Client: What is the target, and where is its site?

Consultant: It is a PadR-family transcription regulator from Enterococcaceae. The site is a mostly helical surface spanning K77 to Q91, with neighbouring loops. All structures here are models, and computation alone decides whether a swap helps, harms or maintains binding.

Client: The target sequence is: MKSNQLPLTETVFYLLIAFSEPIYGYLAIKKIEELSQREVRIAAGTMYGAIENFLKLDMLQQLSSNNERRKIYQTTKYGKQILEAEVLRMQHCINIFDSNNRGEKNEETI

The starting antibody Fv is: VH: EVQLVESGGGLVQPGGSLRLSCAASGYTFSSYDIHWVRQAPGKGLEWIGGILRRIDYPIFSPKFKGRFTISADTSKNTAYLQMNSLRAEDTAVYYCARDSKYSYFDYWGQGTLVTVSS VL: DIQMTQSPSSLSASVGDRVTITCRASSSYVGNDVHWYQQKPGKAPKLLIYSASNLQSGVPSRFSGSRSGTDFTLTISSLQPEDFATYYCQQSWARRTFGQGTKVEIK

Consultant: Numbering is sequential along each chain. HC and LC mark the antibody's heavy and light chains, and unprefixed residues are the target's. Each variant is built on and compared with the incumbent, the best design so far.

Client: What happens with HC S100W and HC K101Y in CDR-H3, plus LC W93Q in CDR-L3?

Consultant: The starting design has no reliable pose, so the old residues have no assignable contacts. The variant underperforms in silico and is dropped. It also lacks a dependable pose, leaving the cause unclear.

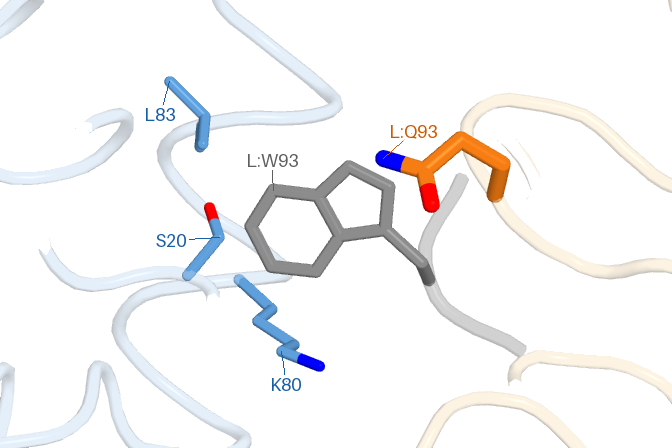
LC W93Q near target S20, K80 and L83, with the old side chain gray, the new one orange and target residues blue. Throughout, dashed lines are the polar contacts of just the one model drawn; only those that persist from model to model count as bonds in the text.

Client: And HC Y57L in CDR-H2, HC Y102D in CDR-H3 and LC A94F in CDR-L3?

Consultant: Again the old contacts are unknown. Predicted affinity rises sharply, making this the incumbent. A clear pose emerges: HC L57 rests against A85, LC F94 meets E84 and V87, and HC D102 grazes K77. Added nonpolar contact plausibly helps, though no swap can be credited individually.

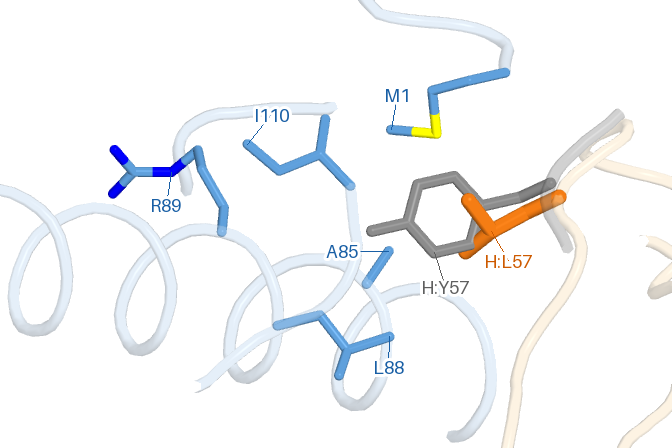
HC Y57L with target M1, A85 and L88.

Client: How about HC I55P, LC D33H and LC R96A?

Consultant: HC I55 in CDR-H2 lies against Y78 and Q81. LC D33 in CDR-L1 forms a salt bridge with K80, as does LC R96 in CDR-L3 with E84. Predicted affinity falls steeply, and no trustworthy pose remains. Lost charge pairing or a proline-distorted loop could be responsible.

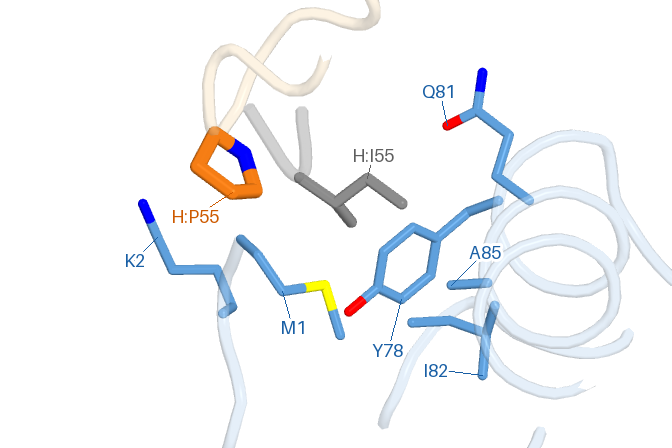
HC I55P, overlaid on the earlier pose, with target Y78, Q81 and I82.

Client: What does HC R54V do?

Consultant: This CDR-H2 arginine pairs with D58 and leans on Y78. The variant underperforms badly in silico. The pose becomes uncertain, probably because valine has neither the reach nor the charge to engage D58.

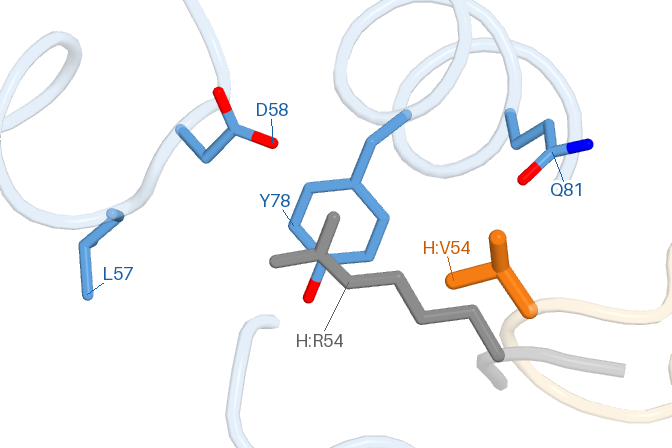
HC R54V with target D58 and Y78.

Client: Suppose HC R54V comes with HC L57M?

Consultant: That replaces the same arginine, plus the leucine touching A85. Again predicted affinity falls a long way. No firm pose appears, and since HC R54V does this alone, methionine's own effect is unknown.

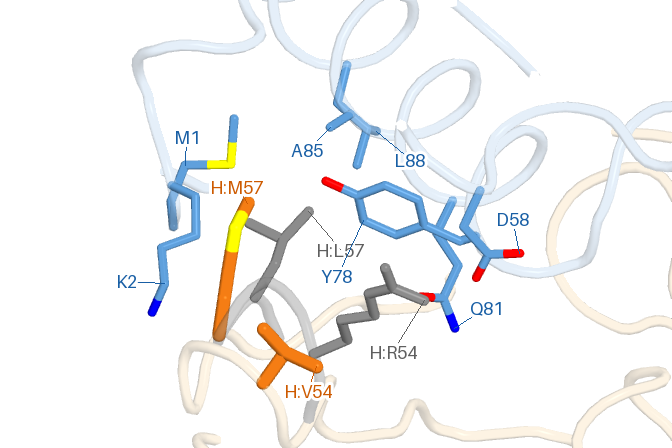
HC R54V and HC L57M, overlaid on the earlier pose, with target D58, Y78 and A85.

Client: What about HC I55V with LC G31F?

Consultant: HC I55 contacts Y78 and Q81, while LC G31 in CDR-L1 just brushes E21. Predicted affinity holds roughly steady, so the incumbent stays. Valine keeps the isoleucine's partners. The phenylalanine settles against E21 and P22, but framework residue LC R67 loses its salt bridge to E21, perhaps cancelling any gain.

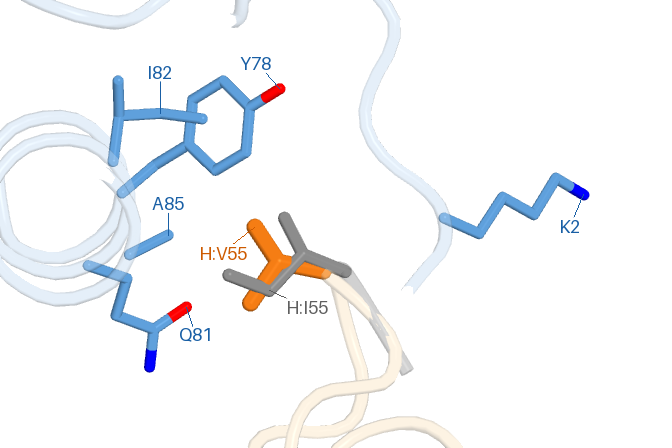
HC I55V with target Y78, Q81 and I82.

Client: How does HC D33P fare?

Consultant: This CDR-H1 aspartate forms a salt bridge with K77 and a hydrogen bond to Q81. The variant underperforms in silico. Proline makes no lasting contact, and although HC L52 gains packing on E84, other links disappear: HC D99 and HC S100 to K77, and LC R95 to E108. The aspartate seems to support a polar network around K77.

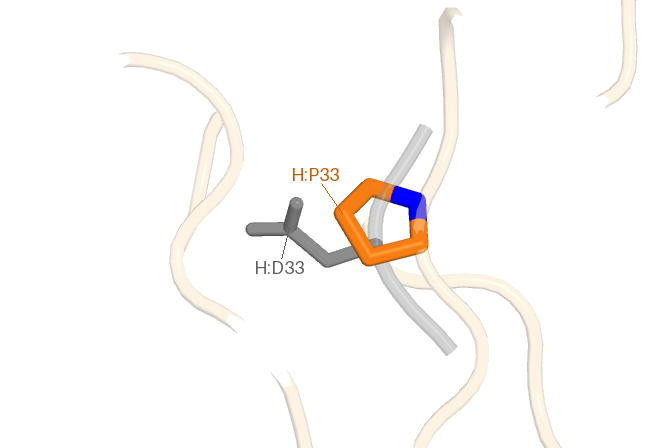
HC D33P, with the old binder overlaid on the new pose and no target residue near enough to draw.

Client: And LC R95L?

Consultant: In CDR-L3, this arginine has a backbone hydrogen bond to E84 and a salt bridge with E108. Predicted affinity rises, and the swap is kept. Leucine preserves the backbone bond and nestles against L88. LC F94 now reaches L88 too, and HC D56 meets M1. Covering the hydrophobic L88 is apparently worth more than the charge pair.

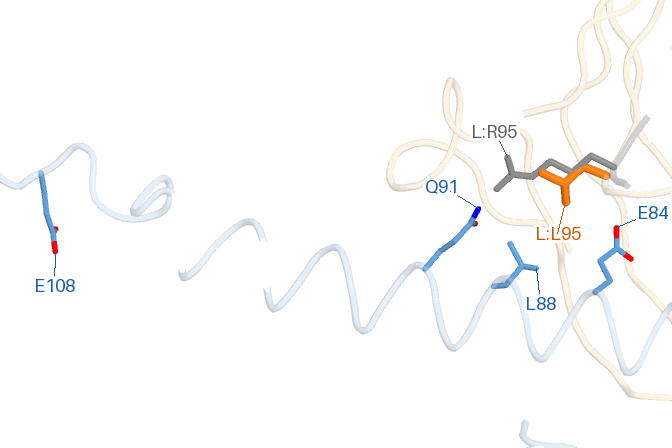
LC R95L with target E84, L88 and E108.

Client: What comes of HC K101S?

Consultant: The lysine only skims K77. The variant ties in silico and is not adopted. Serine skims K77 too, suggesting this side chain contributes little. Packing of HC R54 on D58 and HC D56 on M1 lapses without evident cost.

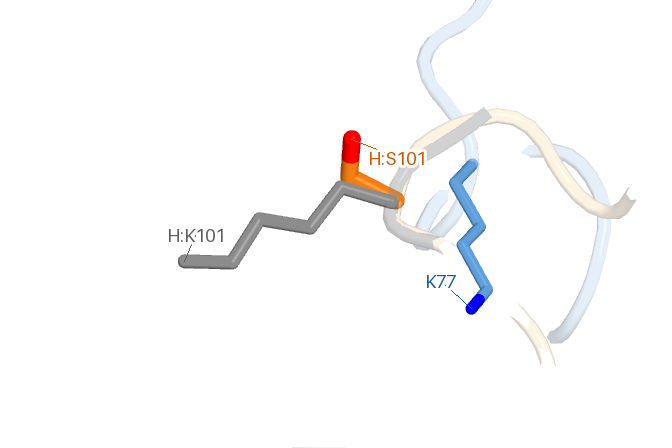
HC K101S with target K77.

Client: And HC K101S together with LC Y29G?

Consultant: Besides that marginal lysine, this replaces a CDR-L1 tyrosine lying against I17 and L35. The pair outperforms the incumbent in silico, and both swaps carry forward. Serine still grazes K77, while glycine has no stable contact. As HC K101S alone is neutral, LC Y29G probably drives the gain, though the contacts don't explain how.

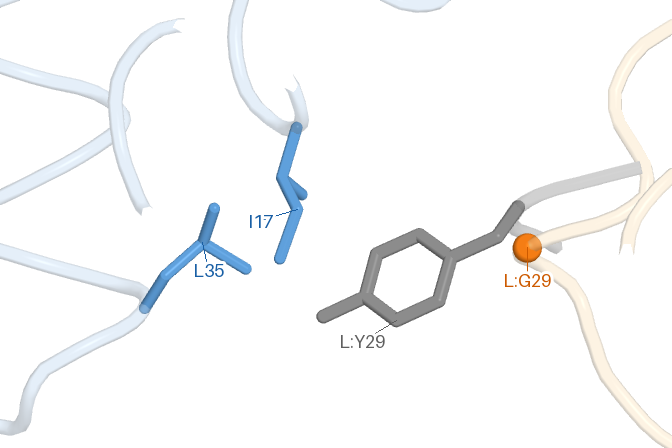
LC Y29G with target I17 and L35.

Client: What about HC R54H?

Consultant: The arginine packs against Y78 and D58 and pairs with the latter's charge. Predicted affinity falls heavily. Histidine retains Y78 but loses D58. Taken with valine, this suggests the position needs a long, positive side chain.

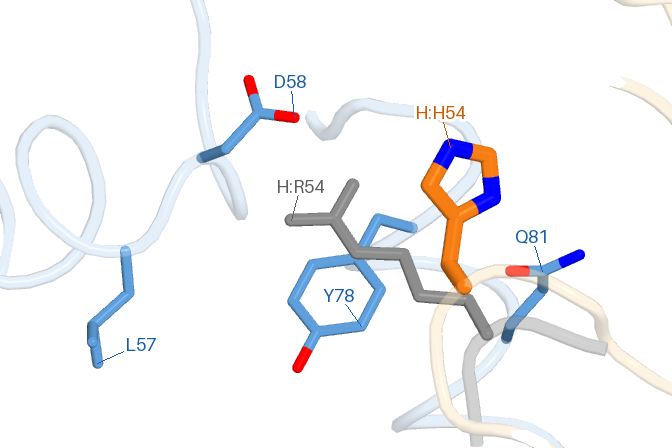
HC R54H with target D58 and Y78.

Client: How do HC I55L and HC S103L perform?

Consultant: HC I55 sits on Y78 and Q81, and HC S103 in CDR-H3 scarcely meets K77. Predicted affinity is essentially unchanged, and neither is kept. HC L55 adds I82 to its partners, and HC L103 lies along K77 and K80. Extra contact evidently need not bring a gain.

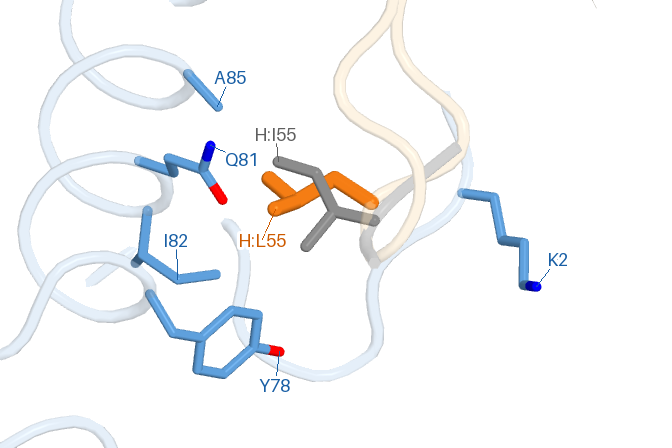
HC I55L with target Y78, Q81 and I82.

Client: And LC F94H?

Consultant: The phenylalanine now rests on E84, V87, L88 and Q91. The variant underperforms by a wide margin in silico. Histidine touches only E84, hydrogen bonding to it, and the pose shifts. LC W93 gains a backbone bond to K80, but HC I59 leaves L88, and salt bridges break from HC D99 to K77 and LC D33 to K80. A smaller, polar ring likely suits this greasy patch poorly.

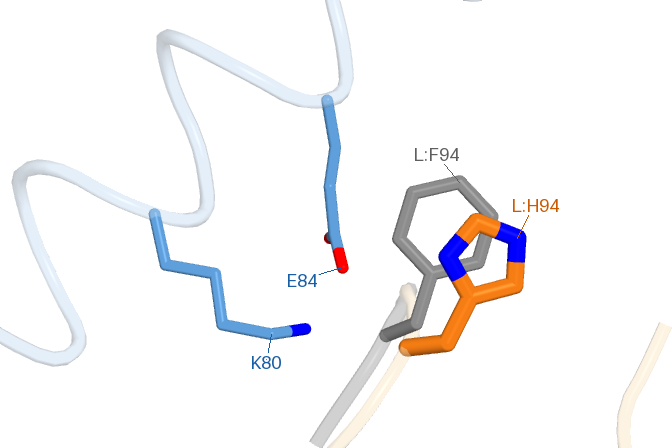
LC F94H with target K80 and E84, the old binder overlaid on the new pose.

Client: What happens with HC D33F, HC S101T and LC L95V?

Consultant: HC D33 holds K77 and Q81, HC S101 brushes K77, and LC L95 bonds to E84 through its backbone. Predicted affinity falls drastically. No credible pose survives. Given the proline result, losing the aspartate is a reasonable suspect, but the swaps cannot be separated.

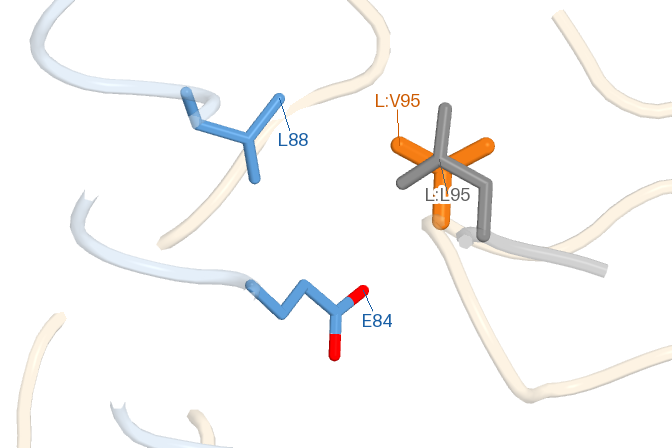
LC L95V with target E84 and L88.

Client: How about LC N32S, LC F94I and LC L95R?

Consultant: LC N32 in CDR-L1 lightly touches E21, LC F94 covers the patch around V87, and LC L95 has its backbone bond to E84. In silico, the variant underperforms severely. Serine has no steady partner, and isoleucine only grazes E84. The restored arginine keeps the backbone bond and pairs with E84, while LC R96 loses that pairing. HC I59 moves from L88 to E84 as HC L57 reaches L88. Losing the aromatic ring may contribute, as may undoing the earlier leucine swap.

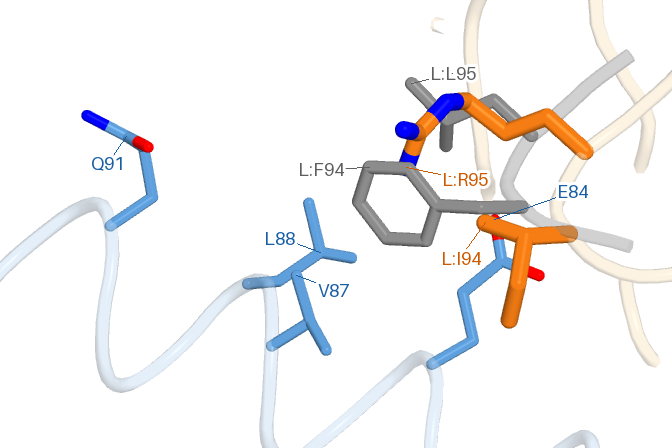
LC F94I and LC L95R with target E84, V87, L88 and Q91.

Client: And LC F94R alone?

Consultant: It replaces the same ring against E84, V87, L88 and Q91. There is a large fall in predicted affinity, and the pose becomes unreliable. Although E84 offers an opposite charge, arginine presumably cannot replace phenylalanine's packing on V87 and L88.

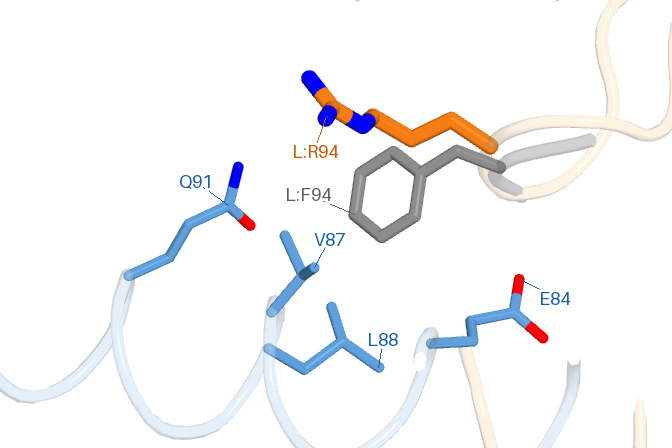
LC F94R, overlaid on the earlier pose, with target E84, V87, L88 and Q91.

Client: What does HC I59V do?

Consultant: This CDR-H2 isoleucine packs against L88. Predicted affinity stays about level, and the incumbent stands. Valine only brushes E84 and L88, and LC R96 loses its bridge to E84, so neither original contact looks indispensable.

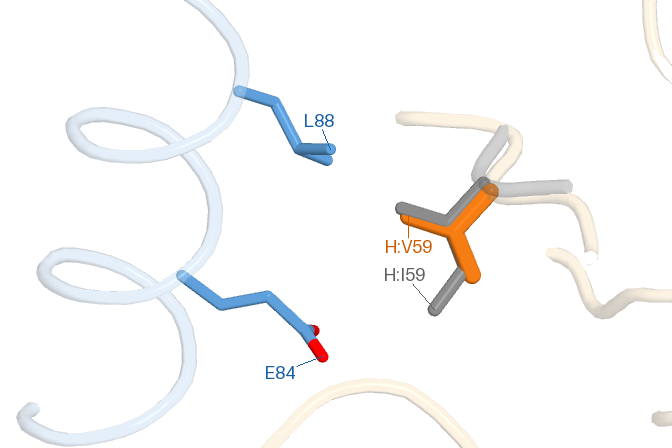
HC I59V with target E84 and L88.

Client: Which design is best overall?

Consultant: The one carrying HC Y57L, HC K101S, HC Y102D, LC Y29G, LC A94F and LC R95L. It far outperforms the start in silico, with a confidently modelled interface.

Its sequence is: VH: EVQLVESGGGLVQPGGSLRLSCAASGYTFSSYDIHWVRQAPGKGLEWIGGILRRIDLPIFSPKFKGRFTISADTSKNTAYLQMNSLRAEDTAVYYCARDSSDSYFDYWGQGTLVTVSS VL: DIQMTQSPSSLSASVGDRVTITCRASSSGVGNDVHWYQQKPGKAPKLLIYSASNLQSGVPSRFSGSRSGTDFTLTISSLQPEDFATYYCQQSWFLRTFGQGTKVEIK

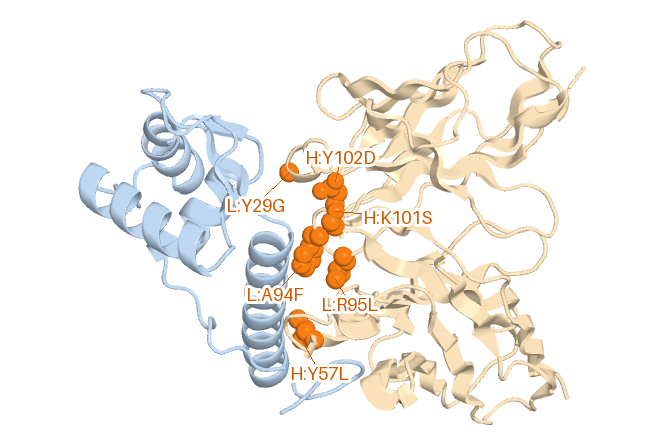
The final complex, with the target pale blue, the binder pale orange and side chains differing from the start as orange spheres.

Client: So what does this target want from a binder?

Consultant: The predictions favor nonpolar packing combined with well-placed charges. Phenylalanine at LC 94 covers V87 and L88, with leucine preferred to arginine at LC 95. Arginine at HC 54 reaches D58 and Y78, and aspartate at HC 33 holds K77 and Q81, with HC D99 also pairing with K77.

In the model, LC D33 pairs with K80 and LC W93 rests on S20, K80 and L83, though neither is tested alone. Aliphatic side chains suit HC 55, HC 57 and HC 59, with some latitude in size at HC 55 and HC 59. Glycine appears preferable to tyrosine at LC 29.

The predictions argue against shortening HC R54, removing the acid at HC 33, or putting polar or charged residues at LC 94.